A binder for this site on a bacterial GP-PDE domain-containing protein faces a mixed chemical problem. Acidic and basic side chains lie close together, many on loops, beside a nonpolar helical patch, and covering a charged group costs energy unless a partner replaces its water. All structures and binding effects here are computed rather than measured, and may be mistaken.

Target sequence: MEIIKHRINLREDLASLSDEYGAEIDIRYHNNELVLHHDPFNHHDDKNLLTLEEFLSNWQNNKTLIFNIKSEGIENKCIELANKYNIKKWFFLDLSMPYFVKYINILRLEKNKGFNRDNLAVRFSDEEPIEYCKNFLDEVSWVWIDYFHLHPLNDITYKIFKDHKSKICLVSPELQGKDPKEIAELRKNFIDFEIDAVCTKYPDLWISEK

Starting 66-residue minibinder: MFEDLSPEDQELIRDLVEEYSKKYGDPVSLYNLAYRYYYYRKGTPDDTREELRAKLARLIERHYER

Co-folded model of the target and the binder:
Amino acid sequence: MEIIKHRINLREDLASLSDEYGAEIDIRYHNNELVLHHDPFNHHDDKNLLTLEEFLSNWQNNKTLIFNIKSEGIENKCIELANKYNIKKWFFLDLSMPYFVKYINILRLEKNKGFNRDNLAVRFSDEEPIEYCKNFLDEVSWVWIDYFHLHPLNDITYKIFKDHKSKICLVSPELQGKDPKEIAELRKNFIDFEIDAVCTKYPDLWISEK
Amino acid sequence: MFEDLSPEDQELIRDLVEEYSKKYGDPVSLYNLAYRYYYYRKGTPDDTREELRAKLARLIERHYER
């Protein structure tokens, strides 16, 4: 299981990141550049922001990058930069549905566009019915699993994802404002499941005890 | 996808776009919500319009909180 550290948007975040971890980054279009920033800009936040290109030029490990897309229509530039810097493992997160469907259609019709199904993820939660995800499981490799109230990963949904050879990425509870103590309970409940990655603020809470 | 929704459903989505774009100071995508509303209705056909609105509101909030 890969551990992917949440919100590596600052130069200091990147510099302090262990090479054992992947990174999740928030990508926005701002002043004709792709910059790393979680929140919307208020026109006063022009303070030497980390660009996507600078981030990728300094990415030296073989772990997974999650590109959390906060601006529509930047996807081609993200693909171009990932290829320019030979980023081997990455996927888009939070594509708007029109763009998600657009990039699935590109894969159907136009092979070799510099990306593949391993670069796309479908969102699943206790608010999305499993039938929503099933429309896309043969098109994308990743399932991004989140929850609001009751965790939707169970023996039934896990079997569906494994039958489609999906890669499973979990959202750690604290990313949704939940108590980090829930991590231990989730790890216990999923002990027999093959989980491919987890996105978390607390990597140490997901590391197996030796 | 939005154009195929009922006038009542279109109004619900426009109201969400207006409310949450103002709340976050950032444009919420109307067509993203329309696609999500379509799939939620198909997956939970017994949900009321109010329950579906709440699901879309949570989706928007998680996008900005995560």

Each candidate edits the reference, meaning the best binder so far.

## Candidate 1

From what the model says, Y to Q at position 24 with K to F at position 55 likely diminishes binding. In the reference, Y24 on helix 1 grazes target P40, and K55 on helix 3 rests against target E127. Removing a positive charge beside that acid may hurt, but the candidate has no reliable pose to inspect.

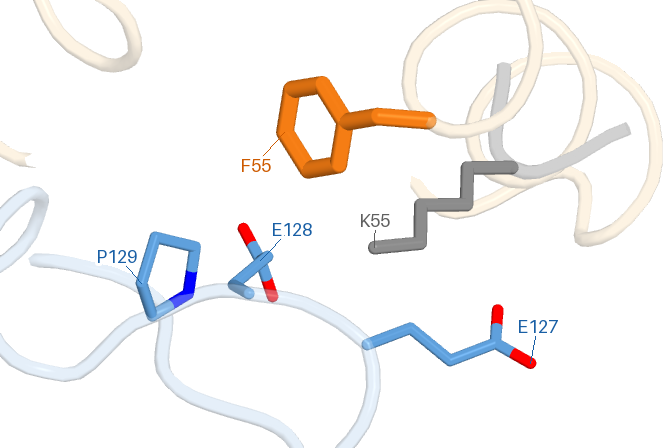
K to F at position 55 near target E127, E128 and P129, with the old side chain gray, the new orange and the target residues blue. These views use one predicted model apiece and draw its polar contacts as dashes; some don't hold up in repeat predictions, and the text doesn't count them.

## Candidate 2

Carrying D to I at position 26 and Y to F at position 31, the modelled complex appears less stable than the reference. Its geometry is uncertain, but isoleucine cannot keep loop residue D26's salt bridge to target R28. Binder Y31, on helix 2, only brushes target P98.

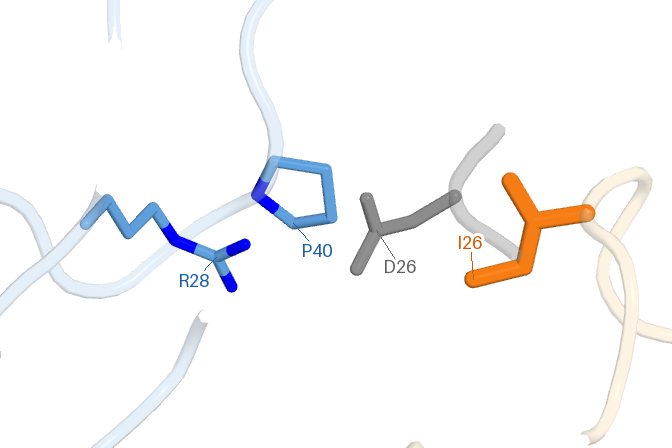
D to I at position 26, with target R28 and P40.

## Candidate 3

For G to N at position 25, R to I at position 36 and T to N at position 44, predicted binding improves greatly. In the binder's loops, N25 gains a hydrogen bond to target N42, while N44 skims target E127 and P129. On helix 2, I36 still meets target M97 but gives up arginine's bonds to E128 and Y132. No edit can be credited alone, and all three enter the reference.

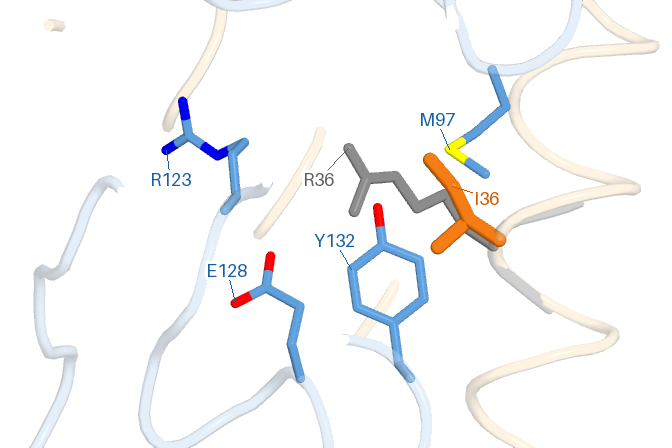
R to I at position 36, with target M97, E128 and Y132.

## Candidate 4

The model suggests that Y to A at position 31 with H to W at position 63 likely enhances binding. Their own contacts do not explain it: A31 still grazes target P98, and W63 on helix 3 keeps a backbone hydrogen bond to target K70. Nearby gains may contribute, including binder L59 against target R123. Both edits carry forward.

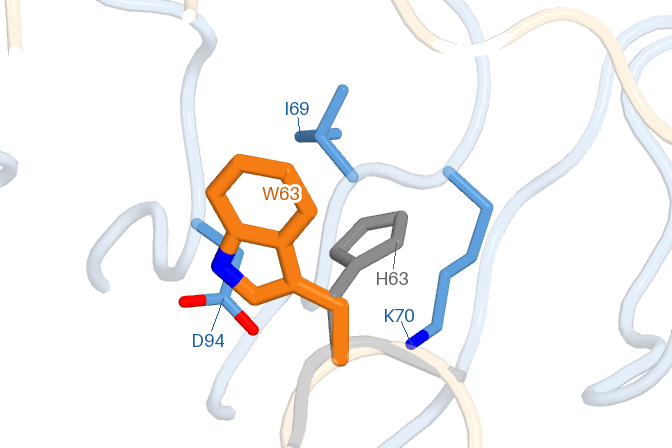
H to W at position 63, with target I69, K70 and D94.

## Candidate 5

With Y to I at position 24 and N to I at position 44, the predicted complex appears far less stable than the reference and cannot be placed confidently. The old residues lightly touch target P40 and E127/P129 respectively, too little to explain the loss.

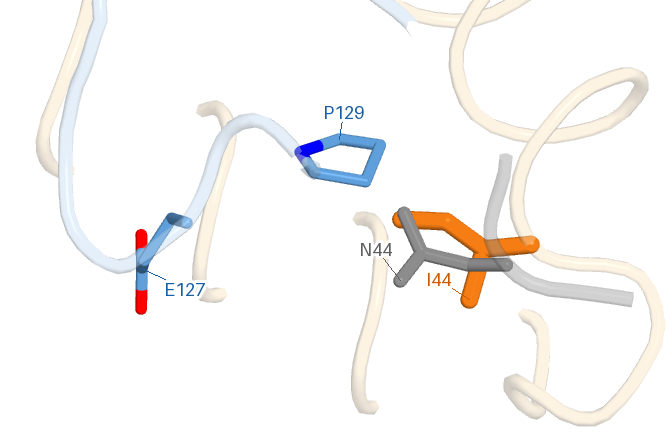
N to I at position 44, overlaid on the reference pose near target E127 and P129.

## Candidate 6

For S to R at position 29 and R to Y at position 62, predicted binding worsens sharply. Binder loop residue S29 hydrogen-bonds to target E72, and R62 on helix 3 pairs with target D146. No dependable pose emerges, though arginine may be too bulky at 29 and tyrosine lacks the charge for a salt bridge.

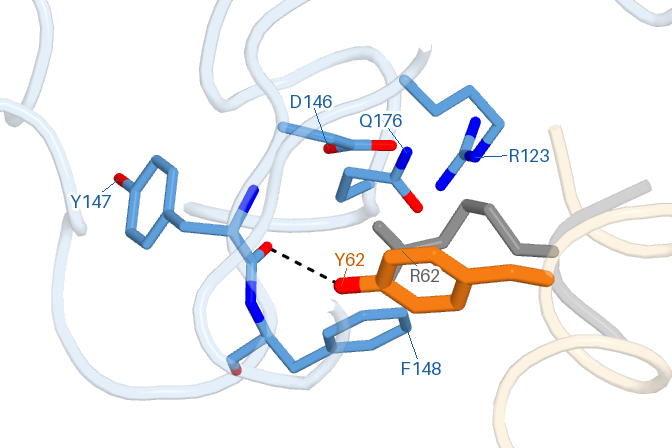
R to Y at position 62, with target R123, D146 and Q176.

## Candidate 7

According to the model, D to A at position 26 with E to D at position 65 likely diminishes binding greatly, leaving the pose unresolved. Binder E65, on helix 3, bonds to target R7 through its backbone, which aspartate could also do. Suspicion therefore falls on losing the salt bridge to target R28.

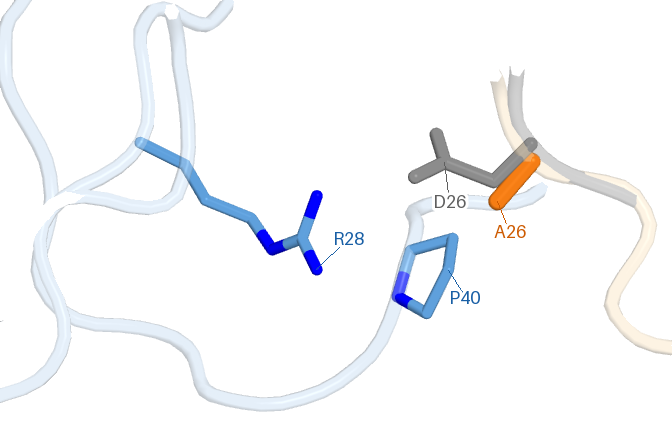
D to A at position 26, overlaid on the reference pose near target R28 and P40.

## Candidate 8

Carrying R to Y at position 62 and W to H at position 63, the computed complex appears less stable than the reference. Y62 hydrogen-bonds to target R123 and D146, perhaps a poor exchange for the salt bridge to D146. H63 retains the backbone bond to target K70, but its share of the loss cannot be separated.

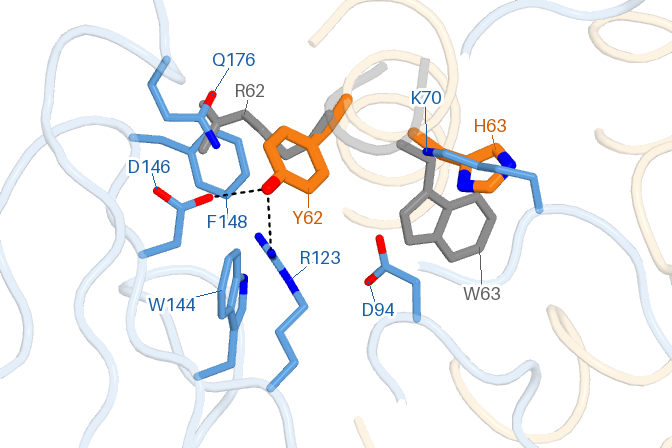
R to Y at position 62 and W to H at position 63, with target K70, R123 and D146.

## Candidate 9

For I to R at position 36 and R to K at position 62, predicted binding improves. The restored R36 finds different partners, forming a salt bridge with target D94 and a hydrogen bond to the L95 backbone. K62 keeps the charge pair with target D146 while releasing Y147, F148 and Q176. Both edits carry forward, and the result hints that I36 may not be what helps candidate 3.

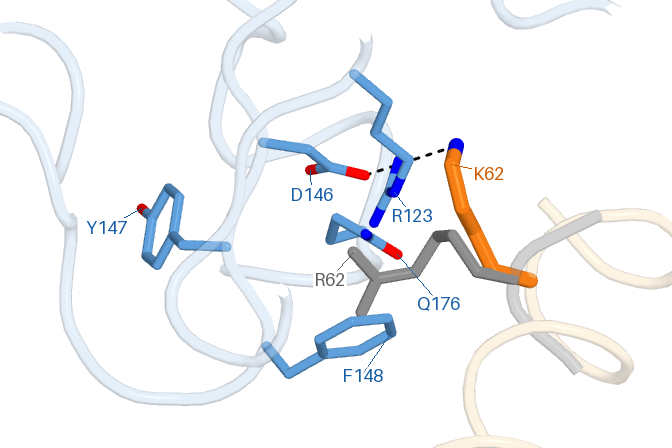
R to K at position 62, with target R123, D146 and F148.

## Candidate 10

From what the model says, S to R at position 29 with R to F at position 36 likely diminishes binding severely. The arrangement is uncertain, but phenylalanine cannot reproduce arginine's polar bonds to target D94 and L95, and crowding near target E72 may add to the cost.

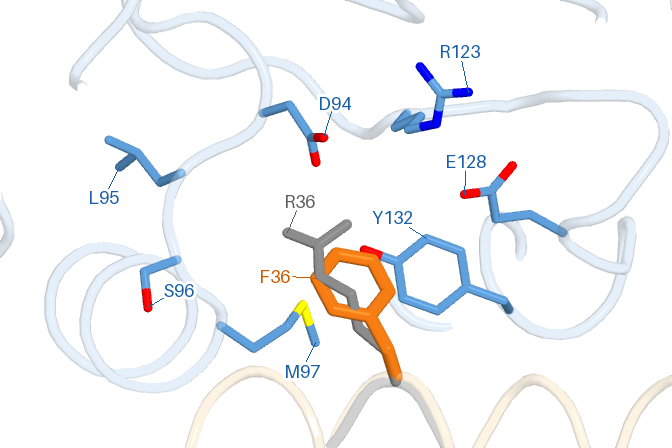
R to F at position 36, overlaid on the reference pose near target D94, L95 and M97.

## Candidate 11

With S to H at position 29 and N to T at position 32, the modelled complex appears far less stable than the reference and lacks a reliable pose. Binder N32, on helix 2, lies against target S96 and hydrogen-bonds to the M97 backbone. Branched threonine may miss that bond, while histidine may not fit serine's place beside target E72.

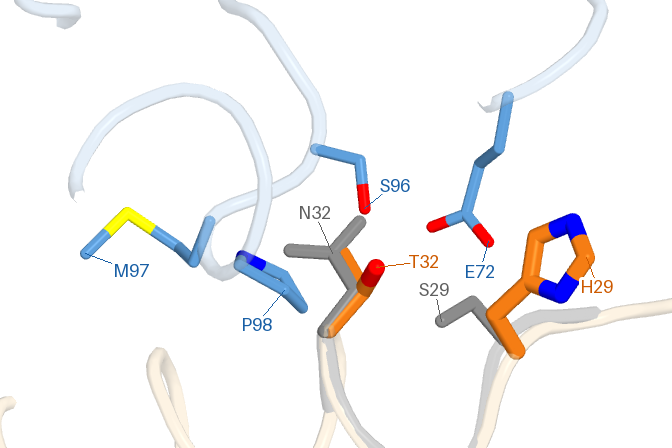
S to H at position 29 and N to T at position 32, overlaid on the reference pose near target E72, S96 and M97.

## Candidate 12

For N to S at position 32, L to F at position 59 and E to R at position 65, predicted binding worsens. S32 preserves asparagine's contacts, F59 on helix 3 stays against target R123, and R65 reaches target R7 and Q176. The cost may be indirect, since binder R36 and R66 lose their bonds to the target backbone at L95 and Q176.

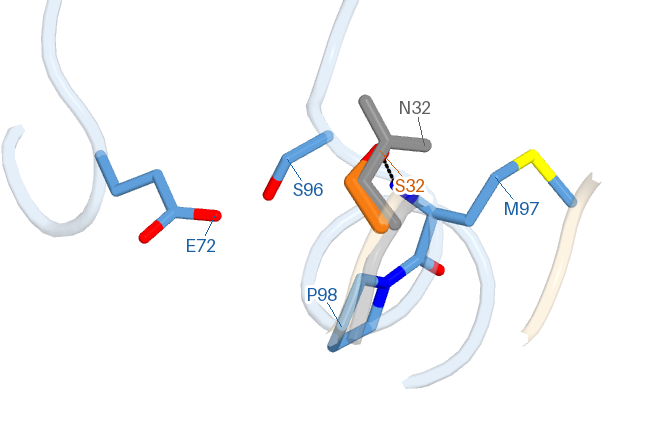
N to S at position 32, with target S96 and M97.

## Candidate 13

The model indicates that Y to W at position 35, K to R at position 55 and L to D at position 59 together likely diminish binding greatly. On helix 2, W35 covers target M97, P98 and V101 as tyrosine does. R55 and D59 gain salt bridges to target E127 and R123, respectively. However, D59 also sits near target E128, where repulsion and lost nonpolar packing may outweigh those gains.

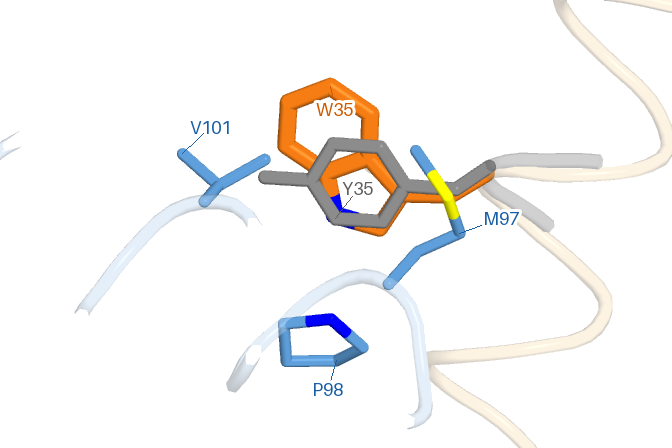
Y to W at position 35, with target M97, P98 and V101.

## Candidate 14

Carrying S to R at position 29 and K to L at position 55, the predicted complex appears far less stable than the reference, with no trustworthy geometry. Leucine removes the charge beside target E127. Arginine could in principle pair with target E72, so its repeated poor showing suggests limited room, although it is never tested alone.

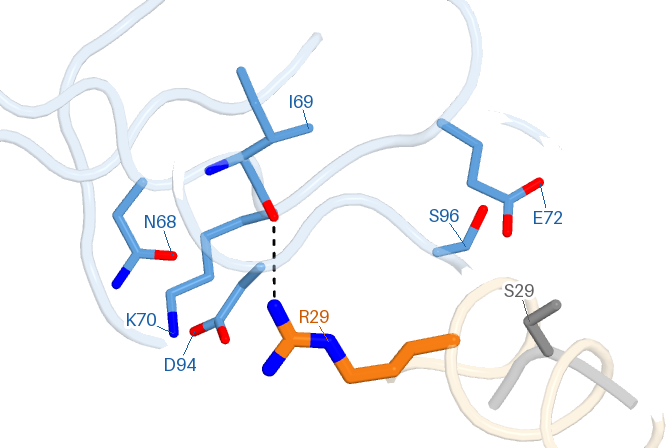
S to R at position 29, with target K70, E72 and D94.

## Candidate 15

For N to H at position 32 and R to M at position 36, predicted binding worsens greatly. H32 maintains the contacts with target S96 and M97. M36 lies against target M97 and Y132 but forfeits the bonds to D94 and L95. That loss may matter here, although earlier references tolerate nonpolar I36.

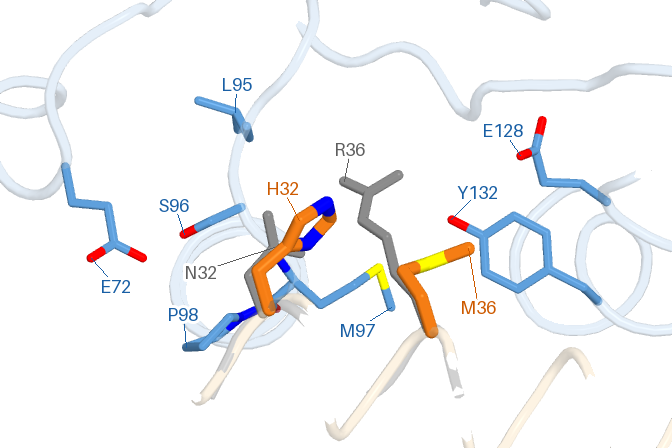
N to H at position 32 and R to M at position 36, with target S96, M97 and Y132.

## Candidate 16

By the model's account, K to H at position 55 with R to L at position 66 likely diminishes binding sharply. H55 adds hydrogen bonds to target E127. At the binder's terminus, L66 leaves target R7, L175 and Q176 for H6, H38 and W144, while binder Y40 loses hold of target E128. The new contacts apparently do not repay those lost.

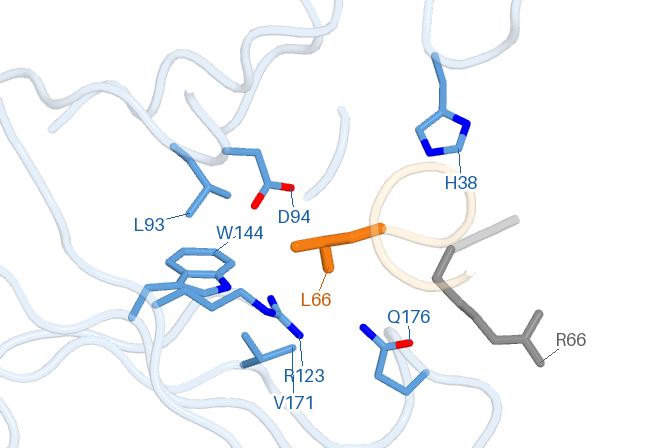
R to L at position 66, with target H38, W144 and Q176.

## Candidate 17

With N to F at position 25, N to D at position 32 and R to V at position 58, the computed complex appears far less stable than the reference, and its pose is unclear. Binder N25 by now only grazes target P40. Aspartate lacks asparagine's hydrogen-bond donor near target M97, and valine on helix 3 cannot replace R58's salt bridge to target E127, so either could contribute.

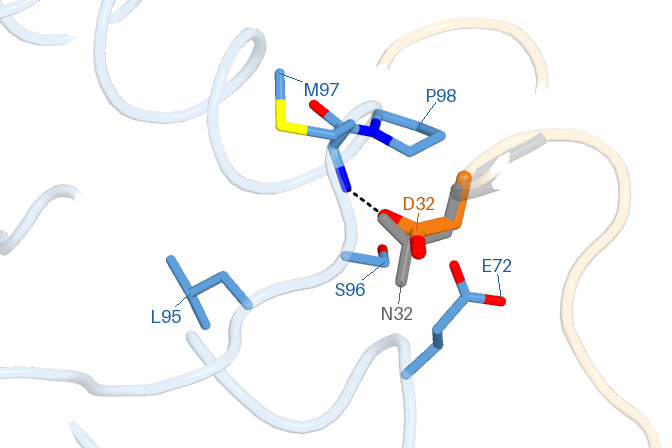
N to D at position 32, with target E72, S96 and M97.

## What the target wants

Candidate 9 is the best overall and is predicted to bind far better than the start, from which it differs by N25, A31, N44, K62 and W63.

Final sequence: MFEDLSPEDQELIRDLVEEYSKKYNDPVSLANLAYRYYYYRKGNPDDTREELRAKLARLIEKWYER

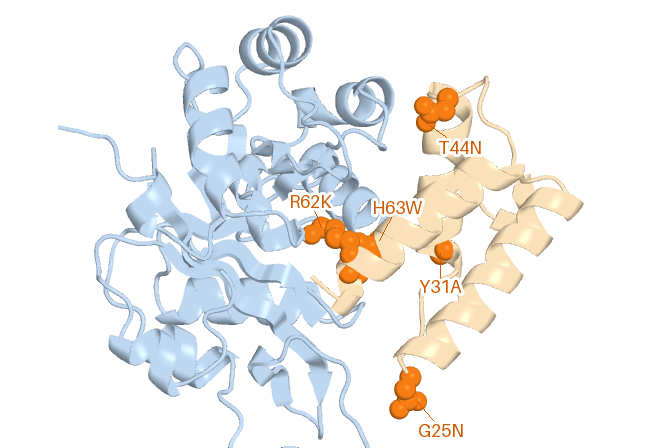
The final complex, with the target pale blue, the binder pale orange and side chains that differ from the start as orange spheres.

On helix 2, the predictions favor aromatic Y35 and Y39 over the nonpolar patch around target M97, a neutral N32 bonding to its backbone, and Y40 against target E128. In the preceding loop, they favor acidic D26 facing target R28 and small, polar S29 facing target E72.

They also favor basic side chains opposite the target's other acids: R36 at target D94, K55 and R58 at target E127, and K62 at target D146. The preferred C-terminal end has nonpolar L59, aromatic W63 and a long, polar R66 reaching target Q176.

Designs fare worse with bulk at 29, no acid at 26, an acid at 59, a replacement for N32, or neutral residues at 55, 58, 62 or 66. Because every candidate combines edits, each of these preferences remains an inference.